A nanobody against a HepT-family RNase toxin from Tessaracoccus

The target is the type VII toxin-antitoxin system HepT family RNase toxin from Tessaracoccus, and the sequence shown may be one domain of it.

Target sequence: MVPKQFSDVVVLERLRLIERQLRTLADIEANPDRGVIEQLAVERILTQLVDLAVGINLHIVGSLGNVAPTDAAESFREAAAQGLIPRAVAEALIPSVGMRNVLIHEYVRVDEQRVNKAVPLALEQFERYVQSVARWLAAHAG

Starting nanobody sequence: EVQLVESGGGLVQAGGSLRLSCVASGITVETALLAWYRQPPGNERDWVATIFLSSTDYADSVKGRFTVSRDNAKNTLYLQMNSLEPEDTATYYCWDLEHNIWGQGTLVTVSS

Modelled complex:
């Protein structure tokens, strides 16, 4: 048995935050009269979802003794390679890294239509991300 | 203080059903990563099922026969066991990942 070098508490806390953010995002999506405040919240939530998932990827992948991923997109690829998440989930979420960068660094280039189209994908794929990581944690706790 | 208390075990004929309960205190079942394990007599503890948020997962040996669920208002985890087989005879435990806390277990005996 190899000693665990990552914190279950840190991972669980971030997974709970992801799920809370997905719930909020779903509530906003259900409201047809989205105003400026709701649009800003959507944009903030999308960036937070990516950052939380990348943080989990780096935390776990780094603890497995491999070379740490050099960027956010690579963190998803390595998470899939280590079996933390399915390859399909990683491939679906890698483009969200690019969107996150635009939302934070290039706000004048933000396209609300692209942001709004990303919401259903985020709801589906980040939920699959949460489920996959939880399965991985349970398998590696015993 | 985190505590998990299992109940609902007993003697049942093959093909029968039982529902196990795990009442939790000191944690919130709605947001916890919880699992059921079982220990057959003379054997190691085997994973049965996991529940976390909206996700559930099952060992192949029980898939389709067992269902994990929870009642957030009662802070209780359940394991519904259907189509029981003699091989399901074991002491069943609930487990909380975050605190690494186990219940005391409840014995299920399935007779032919």
């Amino acid at each position: 048995m190899v000693p665990k070098q990552f914190s279950d508490v840190v991972v669980l806390e971030r997974l709970r935050l992801i799920e809370r953010q997905l719930r909020t995002l779903a509530d906003i999506e259900a409201n047809p009269d989205r105003g400026v405040i709701e649009q800003l919240a959507v944009e903030r939530i999308l960036t937070q979802l990516v950052d939380l998932a990348v943080g989990i990827n780096l935390h776990i992948v780094g603890s497995l003794g491999n070379v740490a991923p050099t960027d956010a997109a690579e963190s998803f690829r390595e998470a899939a390679a280590q079996g933390l998440i399915p390859r399909a989930v990683a491939e679906a979420l890698i483009p969200s890294v690019g969107m996150r960068n635009v939302l934070i660094h290039e706000y004048v280039r933000v396209d609300e239509q692209r942001v709004n189209k990303a919401v259903p994908l985020a709801l589906e794929q980040f939920e699959r991300y949460v489920q996959s990581v939880a399965r991985w944690l349970a398998a590696h706790a015993g | 203080e985190v505590q998990l208390v299992e109940s609902g075990g007993g003697l049942v004929q093959a093909g029968g059903s039982l529902r196990l309960s795990c009442v939790a205190s000191g944690i919130t079942v709605e947001t916890a990563l919880l699992a059921w394990y079982r220990q057959p007599p003379g054997n190691e503890r085997d994973w049965v099922a996991t529940i976390f948020l909206s996700s559930t997962d099952y060992a192949d040996s029980v898939k389709g026969r067992f269902t994990v669920s929870r009642d957030n208002a009662k802070n209780t985890l359940y394991l519904q066991m259907n189509s029981l087989e003699p091989e399901d005879t074991a002491t069943y435990y609930c487990w909380d990942l975050e605190h690494n806390i186990w219940g005391q277990g409840t014995l299920v005996t399935v007779s032919s």

Every structure described here, and every rise, fall or lack of change in binding, is a computed estimate rather than a laboratory measurement.

Take the starting nanobody as the reference, a title that always passes to the best design so far. Briefly: lysine in place of Phe52 plus isoleucine in place of Ser54, both in CDR2, and predicted binding?

Impairs it, by a large margin, so the reference stays. In the reference, Phe52 lies against the target's Leu12, Leu15, Arg16, Val130 and Ala134, while Ser54 hydrogen-bonds to the target's Glu127. The variant has no reliable modelled placement, so its new contacts can't be read. A likely factor is lysine's charge in a largely nonpolar patch, though the two substitutions aren't separated.

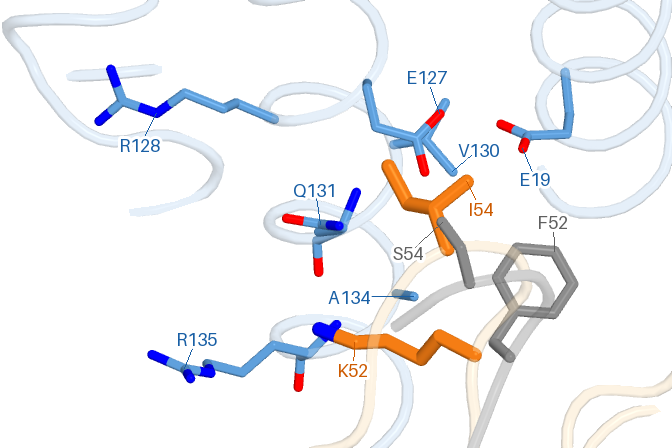
Lysine in place of Phe52 and isoleucine in place of Ser54, laid onto the earlier design's pose, with the old side chains gray, the new ones orange and target residues including Glu127, Val130 and Ala134 blue. Each close-up shows one of several predicted models, with close polar atoms joined by dashes; the text counts only contacts that most of the models share.

Might the variant with isoleucine in place of Thr56 (CDR2) and tyrosine in place of Leu97 (CDR3) be expected to bind the target more poorly?

No; it should bind much better, and it becomes the reference. Thr56 had no steady target contact; Ile56 makes a hydrogen bond from its backbone to the target's Gln131. Leu97 sat against the target's Asp8, Leu12, Leu137 and Ala141. Tyr97 keeps those contacts, adds Ala138 and hydrogen-bonds to Asp8. Tyrosine probably suits this spot because it is both aromatic and polar, but the gain belongs to the pair.

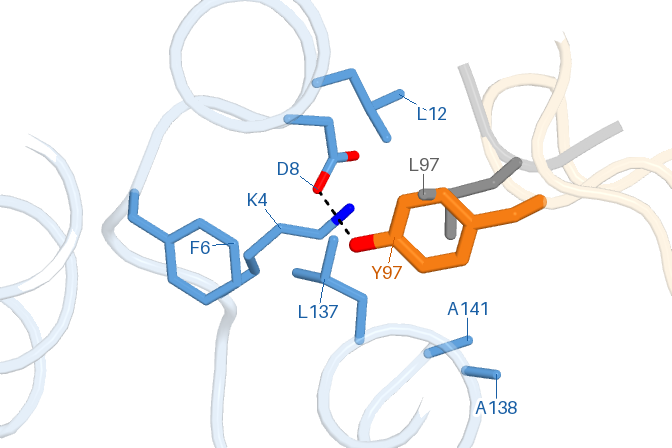
Tyrosine in place of Leu97, shown with target residues including Asp8, Leu12, Leu137 and Ala141.

Is predicted binding gained or reduced with aspartate in place of Ser55 and isoleucine in place of Asp57, both in CDR2?

Reduced, and heavily; the reference is kept. Ser55 hydrogen-bonds to the target's Glu127 and touches Gln131. Asp57 hydrogen-bonds to Gln131 and forms a salt bridge with the target's Arg135. No trustworthy pose emerges for the variant. One plausible problem is that aspartate places a negative charge near the negative Glu127.

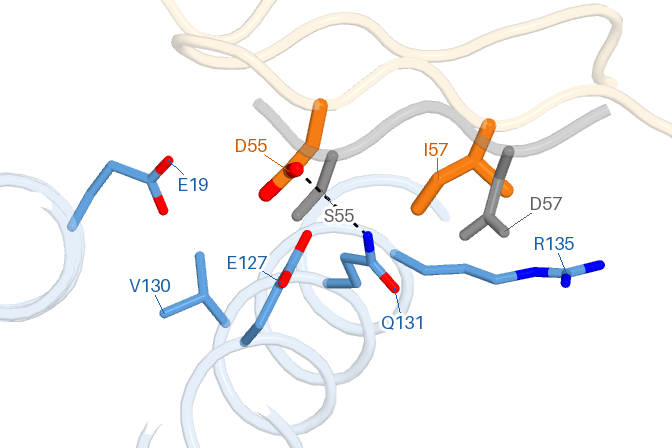
Aspartate in place of Ser55 and isoleucine in place of Asp57, near the target's Glu127, Gln131 and Arg135.

Briefly: alanine in place of Thr31 (CDR1) with aspartate in place of Ser55 (CDR2), and predicted binding?

Impairs it, again by a large margin, and the reference doesn't change. Thr31 hydrogen-bonds through its backbone to the target's Arg16, and Ser55 still has its bond to Glu127. The variant's placement is too uncertain to show what replaces them. Repulsion between aspartate and Glu127 could again contribute; the part played by alanine is unknown.

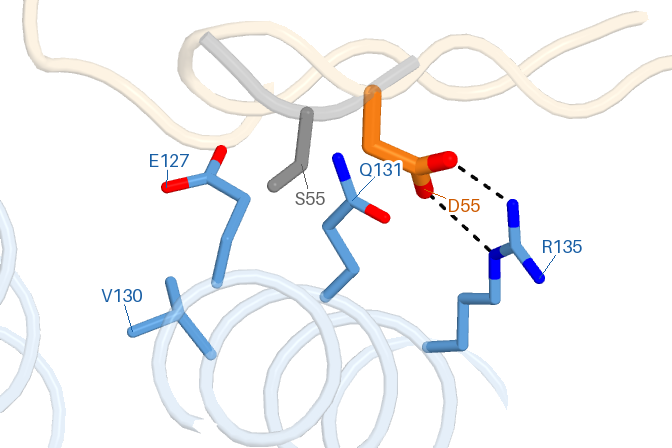
Aspartate in place of Ser55, with the target's Glu127, Val130, Gln131 and Arg135.

Might the variant with leucine in place of Phe52 and methionine in place of Leu53, neighbors in CDR2, be expected to bind the target more poorly?

No; it should bind better, and it is the new reference. Phe52 touched the target's Leu12, Leu15, Val130 and Ala134, whereas Leu52 keeps only Leu15. Met53 holds Leu53's contacts with Arg16 and Glu19 and adds Arg20. Nearby, the binder's Trp47 now reaches Arg135. Methionine's longer side chain may help it reach Arg20, but the pair shares the credit.

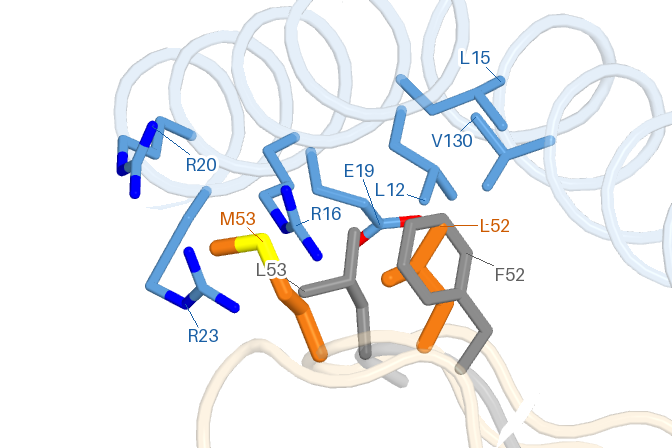
Leucine in place of Phe52 and methionine in place of Leu53, with target residues including Leu15, Arg16, Glu19 and Arg20.

Is predicted binding gained or reduced with glutamate in place of Ser54 and tyrosine in place of Asp57, both in CDR2?

Reduced, by a wide margin, so the reference holds. Ser54 now hydrogen-bonds to the target's Glu19, while Asp57 touches Gln131 and pairs with Arg135. The variant yields no dependable pose. Glutamate facing Glu19 would put two negative charges close together, a plausible cause, although the tyrosine's effect can't be separated.

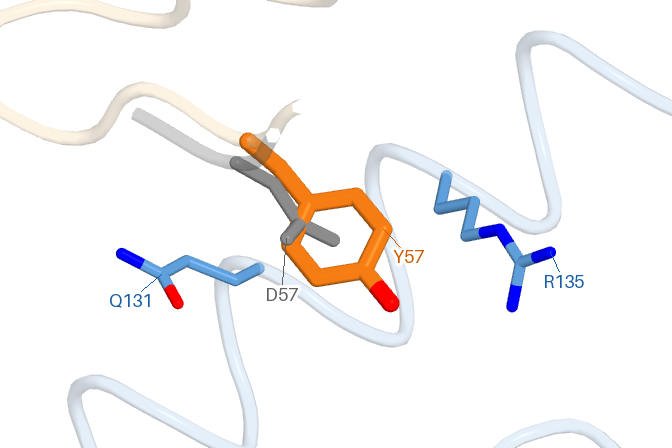
Tyrosine in place of Asp57, beside the target's Gln131 and Arg135.

Briefly: tryptophan in place of Thr31 (CDR1) plus methionine in place of Leu52 (CDR2), and predicted binding?

Impairs it, strongly, and the reference remains. Yet the modelled contacts look intact: Trp31 keeps the backbone hydrogen bond to the target's Arg16 and also lies against that residue, while Met52 retains Leu52's contact with Leu15 and adds Arg16. These contacts don't explain the drop.

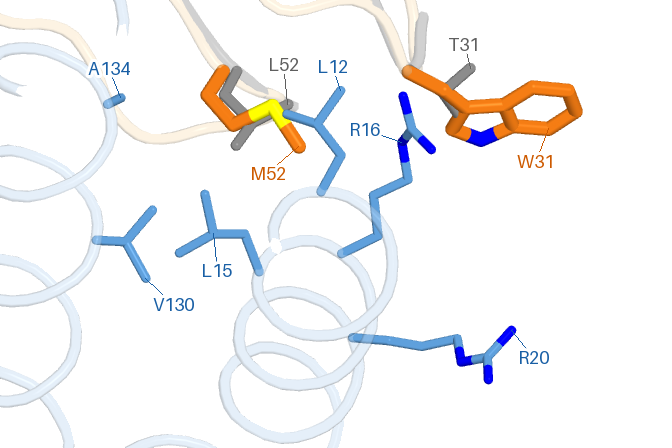
Methionine in place of Leu52 and tryptophan in place of Thr31, with target residues including Leu15 and Arg16.

Might the variant with lysine in place of Leu52 and threonine in place of Ser55, both in CDR2, be expected to bind the target more poorly?

Yes, much poorer binding is expected, and the reference stands. Leu52 rests on the target's Leu15; Ser55 hydrogen-bonds to Glu127 and touches Val130. Neither new side chain can be placed with confidence. Lysine's charge probably fits badly beside Leu15, while the effect of threonine is unresolved.

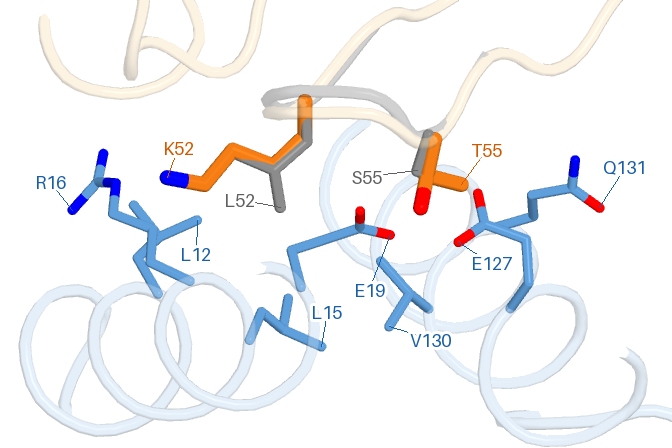
Lysine in place of Leu52 and threonine in place of Ser55, laid onto the earlier design's pose, with target residues including Leu15, Glu127 and Val130.

Is predicted binding gained or reduced with glutamate in place of Leu52 and phenylalanine in place of Tyr58, both in CDR2?

Reduced, by a large amount; the reference is retained. Leu52 has its contact with the target's Leu15, while Tyr58 only grazes Arg135. The model gives no firm pose for the variant. Glutamate, like lysine before it, would bring charge to a nonpolar contact, which may be the trouble.

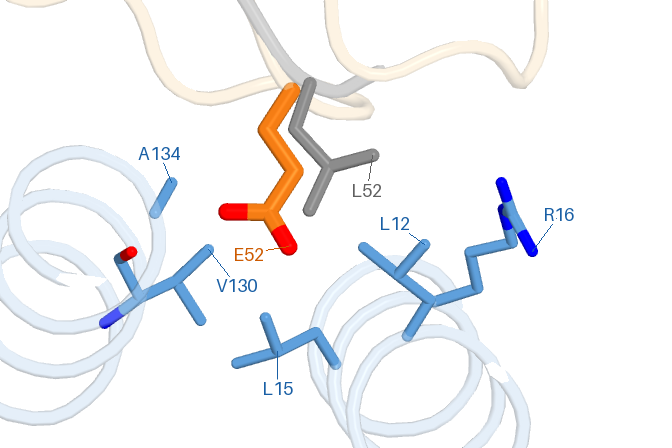
Glutamate in place of Leu52, laid onto the earlier design's pose, with target residues including Leu12, Leu15 and Val130.

Briefly: asparagine in place of Leu33 (CDR1) with aspartate in place of Ser55 (CDR2), and predicted binding?

Impairs it, by a large margin, leaving the reference as it was. Leu33 sits against the target's Leu12, Ala134 and Leu137, an entirely nonpolar set, and Ser55 contacts Glu127 and Val130. The variant can't be placed reliably. Polar asparagine is a poor match for Leu33's surroundings, but aspartate may be equally to blame.

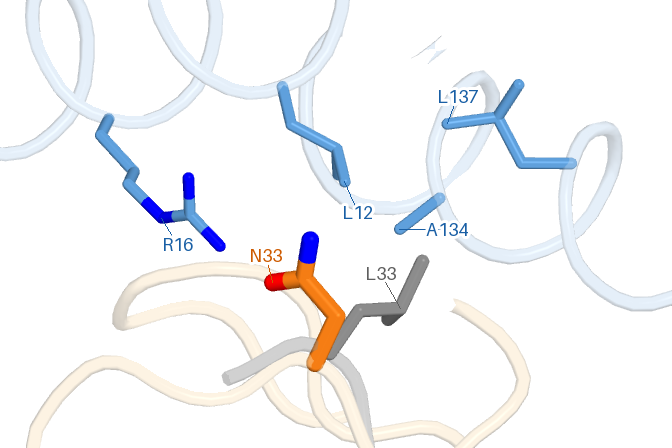
Asparagine in place of Leu33, laid onto the earlier design's pose, with the target's Leu12, Arg16, Ala134 and Leu137.

Might the variant with isoleucine in place of Leu52 (CDR2) and leucine in place of Tyr97 (CDR3) be expected to bind the target more poorly?

Yes, far poorer binding is expected, and the reference carries on. Leu52 contacts the target's Leu15. Tyr97 hydrogen-bonds to Asp8 and covers Leu12, Leu137, Ala138 and Ala141. No pose for the variant is secure. Leucine has no side-chain group to hydrogen-bond with Asp8, a possible reason; isoleucine's share is unclear.

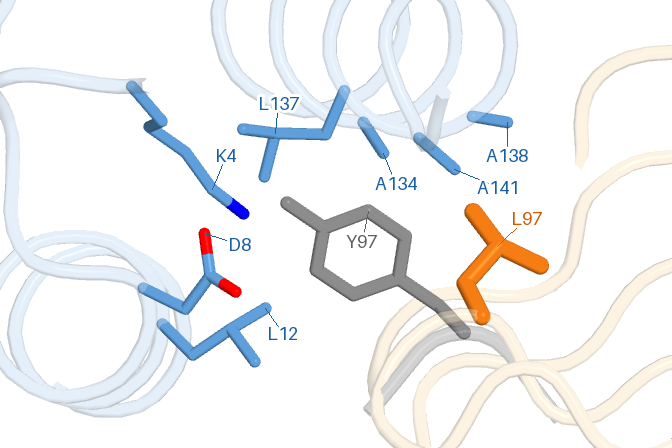
Leucine in place of Tyr97, laid onto the earlier design's pose, with target residues including Asp8, Leu12 and Leu137.

Is predicted binding gained or reduced with serine in place of Ala32, in CDR1, as the only substitution?

Gained, and this variant becomes the reference. Residue 32 makes only marginal contact with the target's Arg16 before and after. Changes appear elsewhere: Leu52 also reaches Leu12, and Tyr97 touches Ser7 and hydrogen-bonds to Asp8's backbone rather than its side chain. Ser55 loses its side-chain bond to Glu127. The contacts don't clearly explain the improvement.

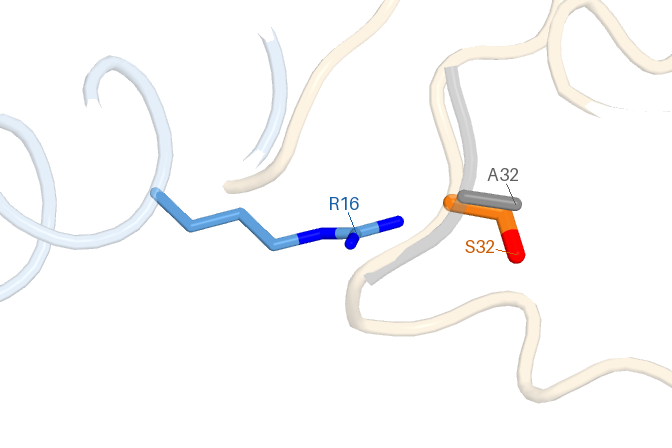
Serine in place of Ala32, near the target's Arg16.

Briefly: glutamine in place of Tyr97, in CDR3, with nothing else altered, and predicted binding?

Impairs it, by a large margin, so the reference is unchanged. Tyr97 lies against the target's Ser7, Leu12, Leu137, Ala138 and Ala141. Gln97 hydrogen-bonds to Asp8 but keeps only Leu137 from that group. With a single substitution, the loss is traceable to this position: glutamine, polar and without an aromatic ring, probably covers the nonpolar surface less well.

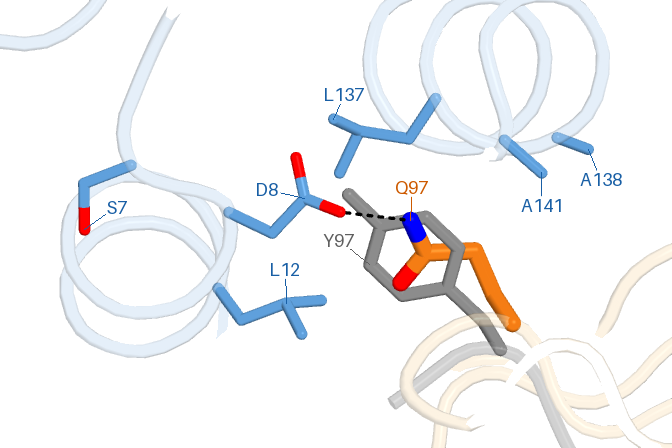
Glutamine in place of Tyr97, with target residues including Asp8, Leu12, Leu137 and Ala141.

Might the variant with lysine in place of Ser55 (CDR2) and serine in place of Glu98 (CDR3) be expected to bind the target more poorly?

Yes, much poorer binding is expected, and the reference persists. Ser55 hydrogen-bonds through its backbone to the target's Glu127, through its side chain to Gln131's backbone, and touches Val130. Glu98 touches Leu12 and forms a salt bridge with Arg16. The variant has no convincing pose. Serine is uncharged and can't maintain that salt bridge, which may matter, but lysine's effect is not isolated.

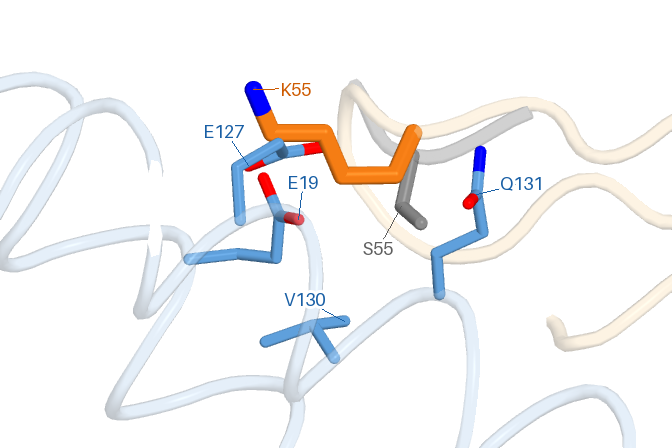
Lysine in place of Ser55, laid onto the earlier design's pose, with the target's Glu19, Glu127, Val130 and Gln131.

Is predicted binding gained or reduced with valine in place of Leu52 and arginine in place of Ser54, both in CDR2?

Reduced, severely, and the reference stays in place. Leu52 contacts the target's Leu12 and Leu15, while Ser54 lies only loosely near Glu19 and Glu127. The variant's pose is unresolved. Valine is still nonpolar and arginine's charge is opposite to that of both glutamates, so simple chemistry doesn't account for the result.

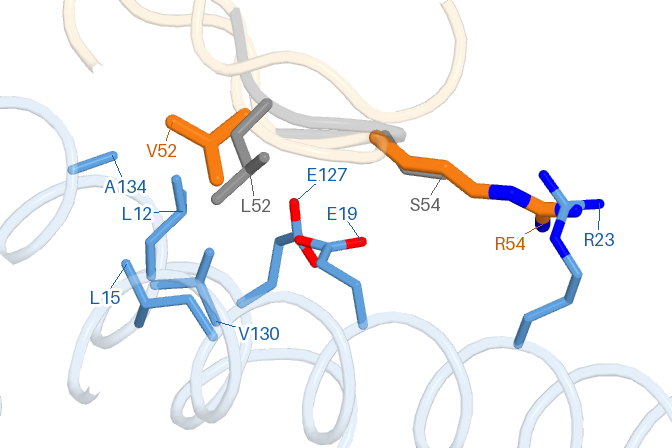
Valine in place of Leu52 and arginine in place of Ser54, laid onto the earlier design's pose, with target residues including Leu12, Leu15, Glu19 and Glu127.

Briefly: alanine in place of Ser55 and threonine in place of Asp57, both in CDR2, and predicted binding?

Improves it, and the variant becomes the reference. Ala55 keeps the backbone hydrogen bond to the target's Glu127 and the contact with Val130, and now touches Gln131. Thr57 still meets Gln131 but gives up Asp57's salt bridge with Arg135. Ser54 regains a hydrogen bond to Glu127. Small, nonpolar alanine may suit the space beside Val130, though the gain is shared.

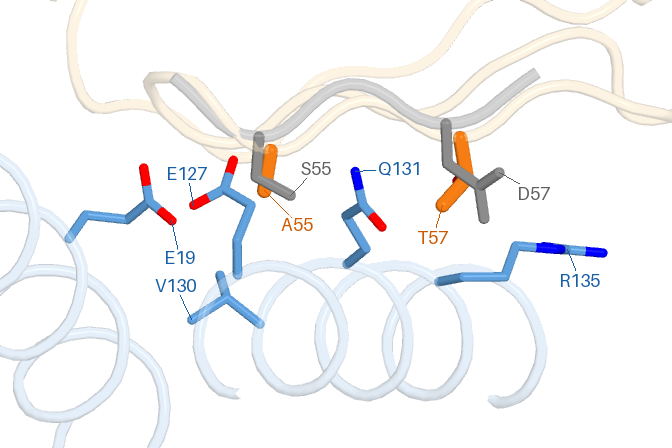
Alanine in place of Ser55 and threonine in place of Asp57, with target residues including Glu127, Gln131 and Arg135.

This last variant is the best design overall, predicted to bind far better than the starting nanobody.

Final nanobody sequence: EVQLVESGGGLVQAGGSLRLSCVASGITVETSLLAWYRQPPGNERDWVATILMSAITYADSVKGRFTVSRDNAKNTLYLQMNSLEPEDTATYYCWDYEHNIWGQGTLVTVSS

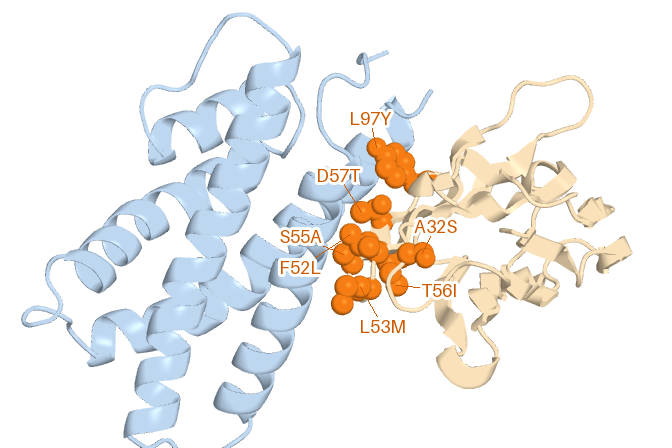
The whole final complex, with the target pale blue, the binder pale orange and the side chains that differ from the start as orange spheres.

The predictions favor a binder that covers the target's nonpolar surface and meets its charged residues at a few chosen points. In CDR3, position 97 wants tyrosine, which spans Leu12, Leu137, Ala138 and Ala141 and hydrogen-bonds to Asp8; glutamine alone is costly there. Trp95 adds contact with Ala138 and Ala141, and Glu98 pairs with Arg16. In CDR1, Leu33 fills a nonpolar site, and serine at 32 helps for reasons the contacts leave open.

In CDR2, leucine serves at 52, where charged replacements fared badly, but so did methionine, isoleucine and valine, always alongside another substitution. Met53 lies along Arg16 and Glu19, and Ser54 hydrogen-bonds to Glu19 and Glu127. Position 55 seems to want something small and uncharged: alanine fits, while variants carrying aspartate, lysine or threonine fell. Ile56 contributes a backbone hydrogen bond to Gln131. At 57, threonine is accepted without the salt bridge to Arg135, so that bridge appears dispensable. Best avoided are added negative charge near Glu19 and Glu127, and charge at position 52. Most of these lessons come from paired substitutions and remain tentative; only those at 32 and 97 rest on single ones.